# Side-chain swaps in a minibinder for a DUF190 protein

The target is a bacterial DUF190 domain-containing protein.

Target sequence: MTTLCVRFFVQEGMRHAGEPIHEWLFQTAREIGIAGGTCFRASAGYGRHGLHEDTFFELAGKLPETVEFFAVEGLIQALLVRVGRAGLRLVYVLHPVTTGVTGNV

Starting binder sequence: SPKTGLRKVLNVVEVILKSGKIIVMPKTMYAYENDTKEELNKKYYKVYLKASKQAQKEHGIKDEDILVVLIYPGDNGKLPQFN

Folding the sequences together gives this model.
């Protein structure tokens, strides 16, 4: 059973369905059964040359945000499907992780 | 207007690859307290260029392997959350 981290790359002020995109992502993840997530805001962000013209970041006045979740692969895949079906085209990265709680090793 | 309040700014740079790997490095820059947003963004862009080149050199990656580069303040943002 594989645990994944997904990170979505979004922008400050980006909205979907009348709410901030990170709130929509948190609510959607909760409905799927993902236990929690975190939103981080960066001071600046840059995409690759060539992809910048279709970019997931706009430099004019808006800061990059990332929204990340940890869950078993099936739940992360369900989240990706739900995001796509909502008509959102979000850039993301996936990677495997190991998780634990200290004090019971 | 004259620039005032020159300070050394510590940045933490994440170079995120299309593979999902993340290369993390510190980068300092100098900024004035009264830099405009545009002037500050030009300084961040220079940090990005230096970090990108260093990552490519030190880790043997190509520019095309890079998905995104994010620059954070030297103090961390919010911590990850589990229930």
């Amino acid at each position: 059973m594989t645990t994944l981290c997904v990170r979505f790359f979004v922008q400050e002020g980006m909205r979907h369905a009348g709410e901030p995109i990170h709130e929509w992502l948190f609510q959607t993840a909760r409905e799927i059964g993902i236990a929690g997530g975190t939103c981080f805001r960066a001071s600046a962000g840059y995409g690759r040359h060539g992809l910048h013209e279709d970019t997931f970041f706009e430099l004019a006045g808006k800061l990059p945000e990332t929204v990340e979740f940890f869950a078993v692969e099936g739940l992360i895949q369900a989240l990706l499907v739900r995001v796509g079906r909502a008509g959102l085209r979000l850039v993301y990265v996936l990677h495997p992780v190991t998780t634990g709680v200290t004090g019971n090793v | 207007s004259p620039k005032t309040g020159l300070r050394k700014v510590l940045n933490v740079v994440e170079v995120i690859l299309k593979s999902g790997k993340i290369i993390v490095m510190p980068k300092t820059m100098y900024a004035y307290e009264n830099d405009t947003k545009e002037e500050l963004n030009k300084k961040y862009y220079k940090v990005y260029l230096k970090a990108s080149k260093q990552a490519q050199k030190e880790h043997g990656i190509k520019d095309e392997d890079i998905l995104v580069v994010l620059i954070y303040p030297g103090d961390n943002g919010k911590l990850p959350q589990f229930n």

All structures and binding effects here are computed rather than measured, and may be mistaken.

## Trial 1: G20Y

The affinity prediction for G20Y is a steep decline from the template, meaning the best design so far, here the starting binder. The binder's Gly20, in strand 2, grazes target Val93, Leu94 and His95. With tyrosine there, the complex cannot be modelled reliably. A large ring may not fit where glycine sits so near the target.

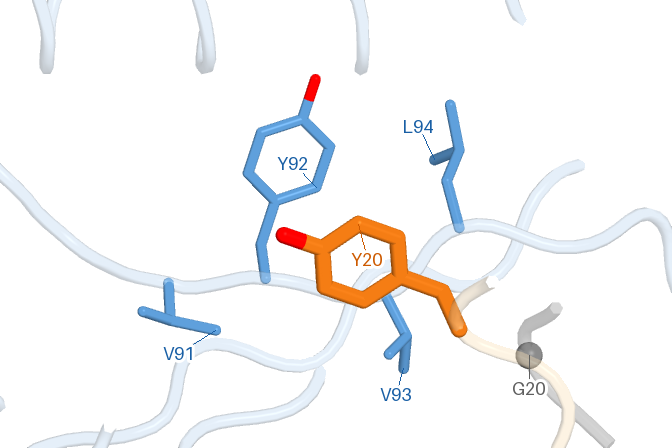
G20Y beside target Val91, Tyr92, Val93 and Leu94, with the old residue gray, the new one orange and the target's residues blue. Each close-up shows one of several predicted models, with close polar atoms joined by dashes; some don't hold up in repeat predictions, and the text doesn't count them.

## Trial 2: F82L

After F82L, the binder is predicted to match the template in affinity. Neither side chain at this strand 4 position holds on to the target, which may explain the tie. Binder Val68 loses its contact with target Phe56 at no evident cost. Ties leave the template unchanged.

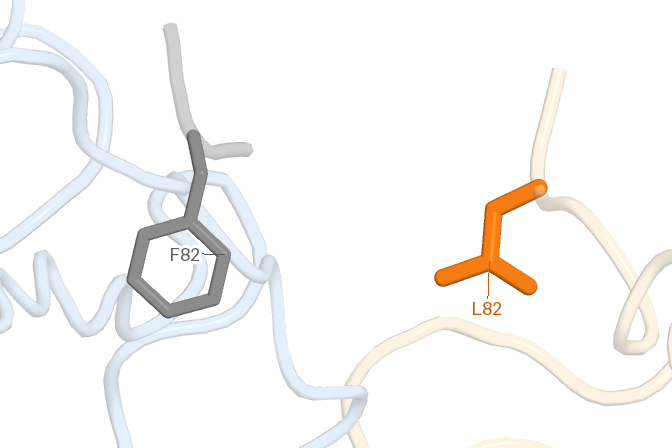
F82L, with the old binder overlaid on the new pose and no target residue near enough to draw.

## Trial 3: L79F

If L79F is applied, binding is expected to stay flat. The binder's Leu79, in strand 4, has no lasting partner, whereas phenylalanine reaches target Phe40. Binder Leu67 also gains a backbone hydrogen bond with target Arg48, while binder Val68 loses target Phe56. New contacts need not add up to a better design.

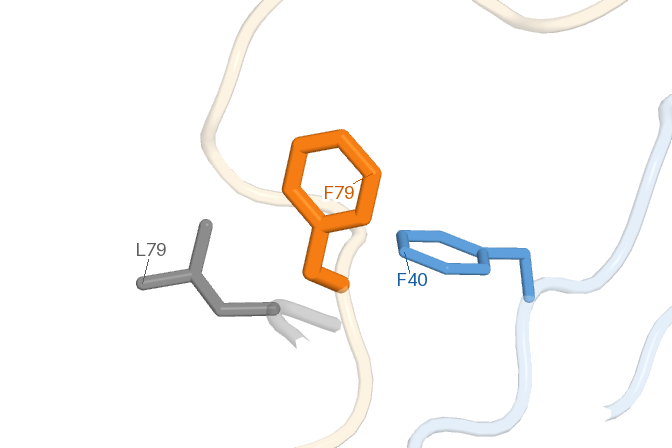
L79F near target Phe40, with the old binder overlaid on the new pose.

## Trial 4: Y45W

If Y45W were made, predicted binding would be compromised. The binder's Tyr45, in helix 1, rests against target Tyr46 and shares a hydrogen bond with it that involves the backbone. Tryptophan keeps the packing and reaches target Leu59, but loses that bond. The loss may outweigh new contacts elsewhere, between binder Leu67 and target Arg48 and between binder Val68 and target Gly47.

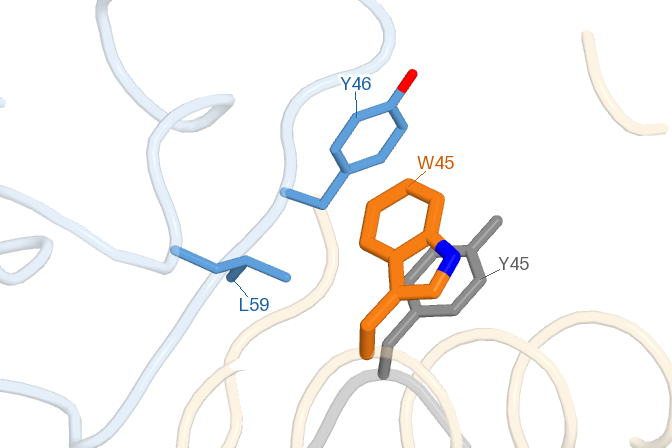
Y45W with target Tyr46 and Leu59.

## Trial 5: Y48R

With Y48R installed, the design is predicted to be a far inferior binder. The binder's Tyr48, one helical turn from Tyr45, also leans on target Tyr46. The arginine version yields no dependable bound structure. A flexible, charged side chain is probably a poor substitute for an aromatic face here.

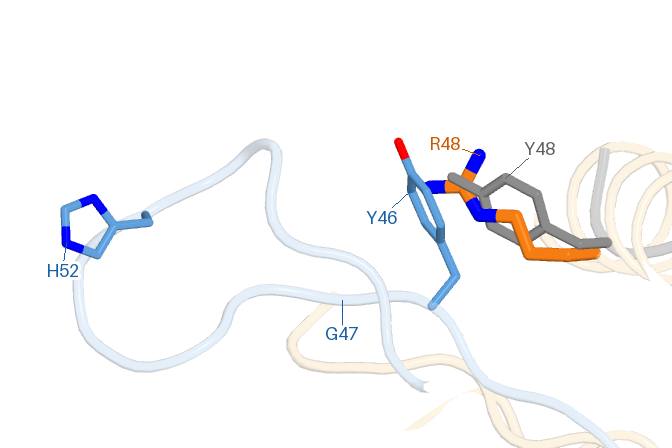
Y48R with target Tyr46, Gly47 and His52.

## Trial 6: F82Y

The affinity prediction for F82Y shows no departure from the template. Binder residue 82 makes no persistent target contact with either ring, so the added hydroxyl appears to have nothing to help or hinder.

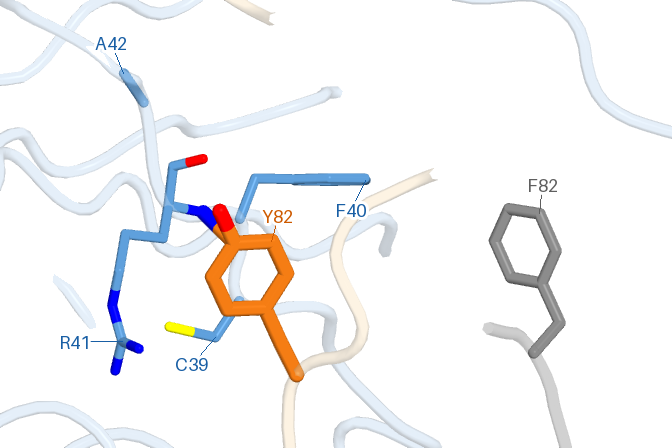
F82Y near target Cys39, Phe40, Arg41 and Ala42, with the old binder overlaid on the new pose.

## Trial 7: Y72L

After Y72L, computed affinity is on par with the template. The binder's Tyr72, in strand 3, lies against target Arg41 and Ala42, and leucine keeps only Ala42. A fairly large aliphatic side chain seems able to stand in for tyrosine.

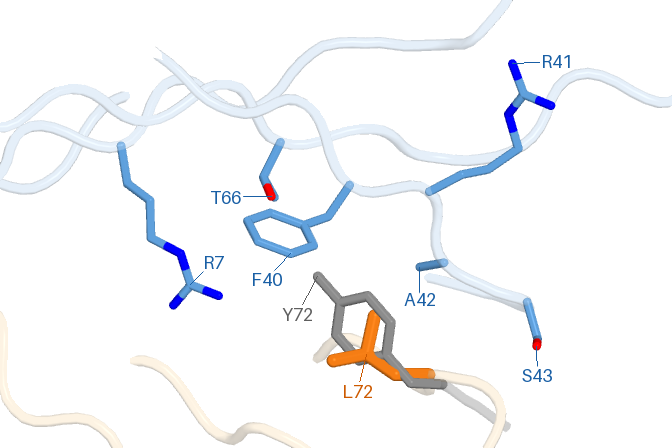
Y72L among target residues including Phe40, Arg41 and Ala42.

## Trial 8: K78L

If K78L is applied, modelled binding stays level. Neither lysine nor leucine at this binder loop position settles on the target. Elsewhere, the backbone bond between binder Leu67 and target Arg48 appears, and binder Lys37 stops packing against target Gly61, with no net effect.

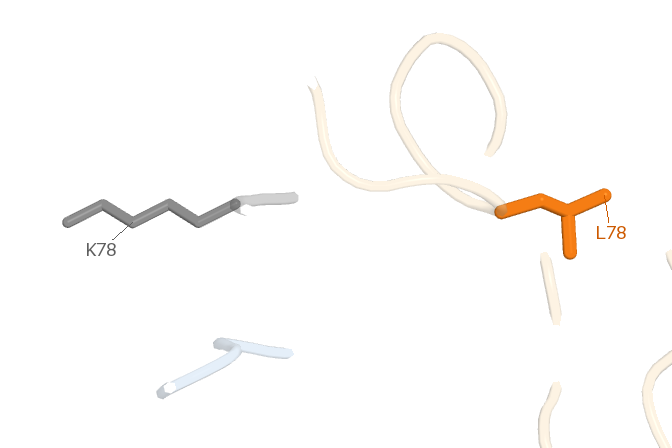
K78L, with the old binder overlaid on the new pose and no target residue in drawing range.

## Trial 9: Y44F

If Y44F were made, binding would be expected to remain untouched. Both rings at this position in the binder's helix cover target Ser43 and Ala44, suggesting that the hydroxyl is dispensable.

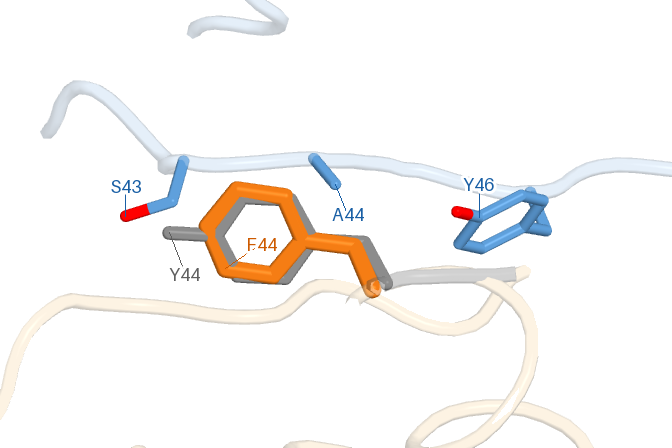
Y44F with target Ser43, Ala44 and Tyr46.

## Trial 10: K78Y

With K78Y installed, the design is modelled as an equivalent binder. Tyrosine in this binder loop brushes target Phe40, where lysine has no regular partner. Such a glancing touch is apparently too little to matter, and the template is still the starting binder.

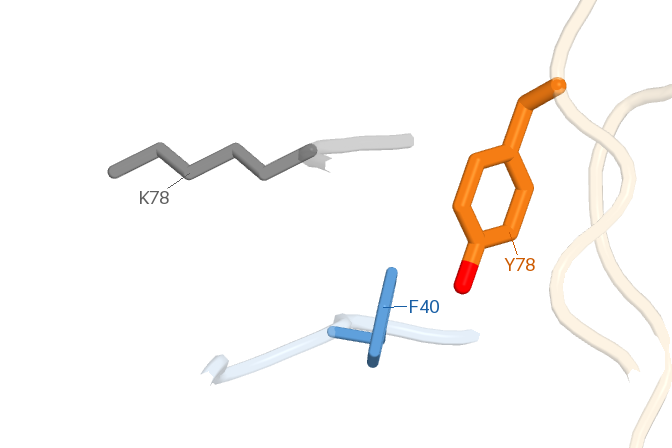
K78Y near target Phe40, with the old binder overlaid on the new pose.

## Trial 11: Y72F

The affinity prediction for Y72F is an improvement over the template. The binder's Phe72 keeps tyrosine's contacts with target Arg41 and Ala42 and adds target Phe40. Removing the polar hydroxyl may let the ring nestle against that aromatic neighbour, which leucine does not engage. Y72F joins the template.

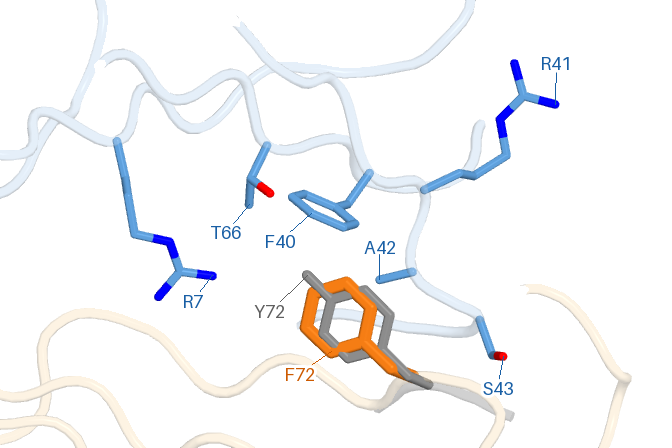
Y72F among target residues including Phe40, Arg41 and Ala42.

## Trial 12: F82Y

After F82Y, now alongside Phe72, the binder shows predicted parity with the template. Its Tyr82 meets target Gly37, where Phe82 has no stable contact, but this brings no clear benefit and the swap is dropped.

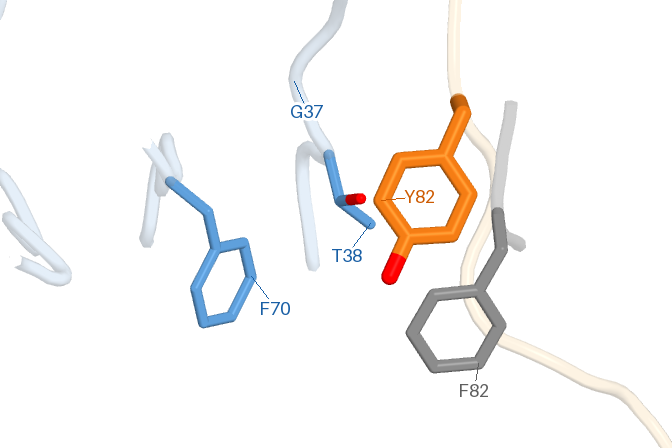
F82Y with target Gly37, Thr38 and Phe70.

## Trial 13: I16T

If I16T is applied, binding is predicted to hold steady. In the current template, the binder's Ile16 in strand 1 touches target Phe9; threonine touches both Phe9 and Val93. Threonine is smaller and more polar, but its similar branched shape may preserve enough of the fit.

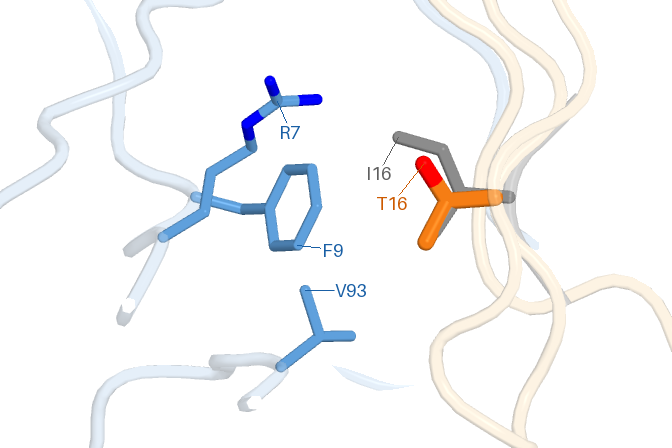
I16T with target Arg7, Phe9 and Val93.

## Trial 14: F72P

If F72P were made, predicted binding would be severely compromised. The swap removes the binder ring that spans target Phe40, Arg41 and Ala42, and no trustworthy complex emerges. Proline also lacks a backbone NH and fits strands poorly, so it may disturb the neighbouring binder Ile71, whose backbone pairs with target Ser43 and Ala44.

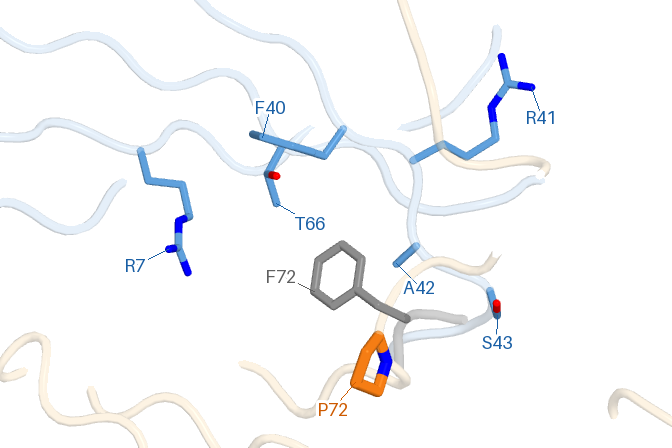
F72P among target residues including Phe40, Arg41, Ala42 and Ser43.

## Trial 15: N76Q

With N76Q installed, the design is expected to bind about as well as the template. Glutamine carries the same amide one carbon farther out, yet neither residue in this binder loop keeps in contact with the target.

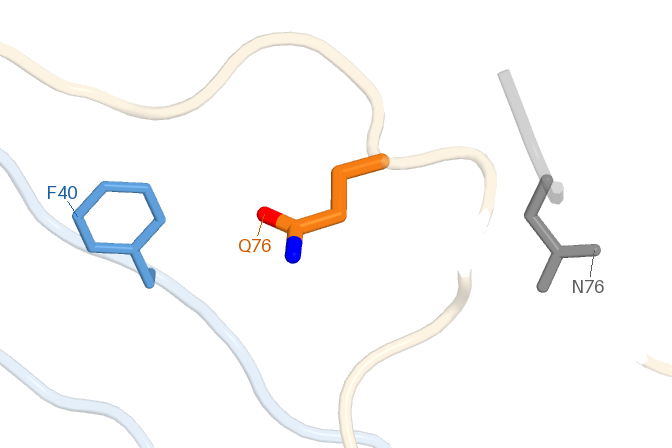
N76Q near target Phe40, with the old binder overlaid on the new pose.

## Trial 16: F72V

The affinity prediction for F72V is a decline from the template. The binder's Val72 only skims target Ala42 and Ser43, giving up the ring's hold on Phe40 and Arg41. Valine suits strands, so short reach is the likelier problem. A new contact between binder Leu67 and target Phe9 does not compensate.

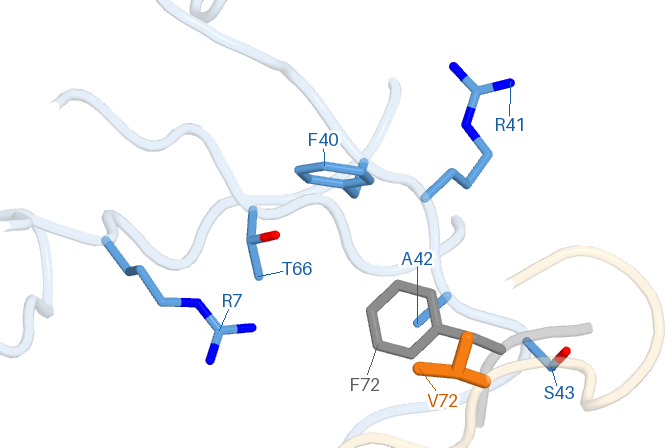
F72V among target residues including Phe40, Arg41, Ala42 and Ser43.

## Trial 17: P80S

After P80S, the binder shows a large predicted gain in affinity over the template. Its Pro80, in strand 4, touches target Phe40 in the starting design but has no consistent partner in the current template. Serine hydrogen-bonds to target His22 and pairs backbone to backbone with target Cys39.

Its neighbours engage too: binder Lys78 meets target Thr38, and binder Phe82 meets target Ala29 and Ala35, although binder Leu70 loses target Ala42. Replacing proline restores a backbone NH, which plausibly lets this strand zip along the target. This swap alone cannot separate that effect from the value of serine's hydroxyl. P80S joins the template.

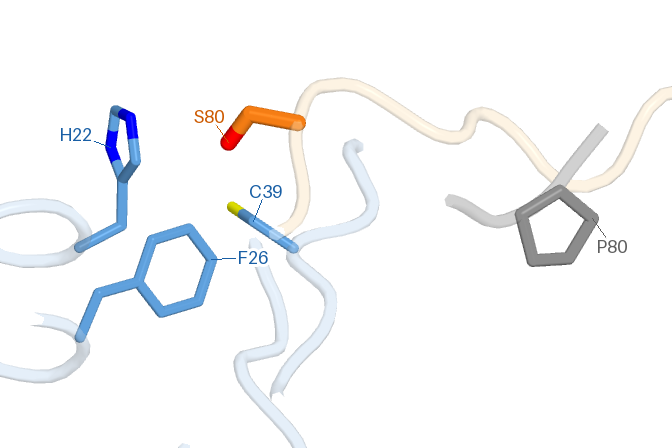
P80S with target His22, Phe26 and Cys39, with the old binder overlaid on the new pose.

## Trial 18: N41K

If N41K is applied, computed binding stays flat. The binder's Asn41, in helix 1, lightly touches target Tyr46, and lysine extends that faint contact to target Glu58 and Gly61. Despite the opposite charges, no salt bridge appears, and the swap is not kept.

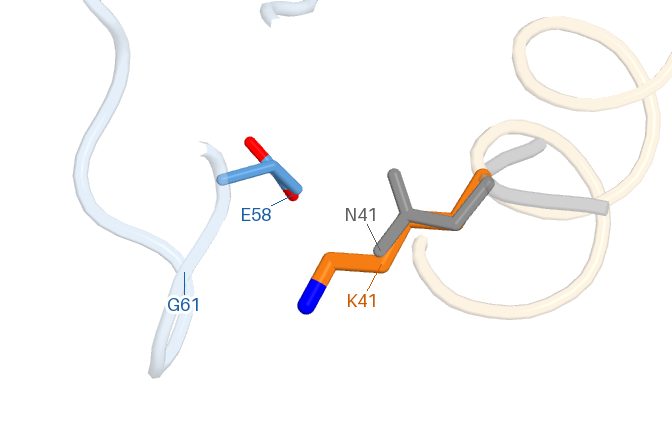
N41K with target Glu58 and Gly61.

## The final design

The best design carries Y72F/P80S. It is predicted to bind far better than the starting binder, and its interface is modelled with confidence.

Final binder sequence: SPKTGLRKVLNVVEVILKSGKIIVMPKTMYAYENDTKEELNKKYYKVYLKASKQAQKEHGIKDEDILVVLIFPGDNGKLSQFN

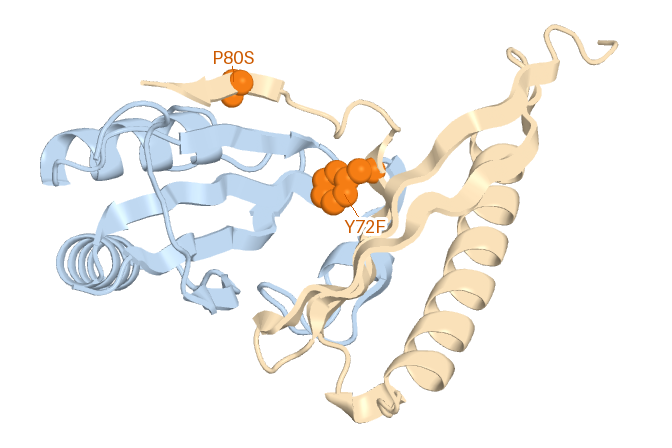
The whole final complex, with the target pale blue, the binder pale orange and the Y72F/P80S side chains as orange spheres.

## What this target wants from a binder

The predictions favor backbone pairing along the target from Gly37 to Tyr46. Binder Val69 and Ile71 pair with the target's Ser43 to Tyr46 stretch from the outset. In the final design, binder Gly77 also pairs with target Arg41, Leu79 and Ser80 with target Cys39, and Phe82 with target Gly37. Serine suits binder position 80 much better than proline, and it also bonds to target His22.

They also favor aromatic side chains at particular binder positions. At 72, phenylalanine does best of those tried, covering target Phe40 through Ala42. At 45 and 48, tyrosines against target Tyr46 beat their replacements, while 44 accepts tyrosine or phenylalanine. Binder Phe82 ends up against target Phe26, Ala29 and Phe69, among others, so its tolerance of swaps before P80S may no longer hold.

The model also places the binder's nonpolar Ile16, Val68 and Leu70 around target Phe9, and its acidic Glu14 and Asp63 in salt bridges with target Arg7 and Arg48. Of these, only position 16 is tested, and it tolerates threonine.

The predictions disfavor a bulky ring at binder position 20, tryptophan at 45, arginine at 48, and valine or proline at 72. Swaps that merely add a glancing touch, as at 41 and 78, bring no predicted gain.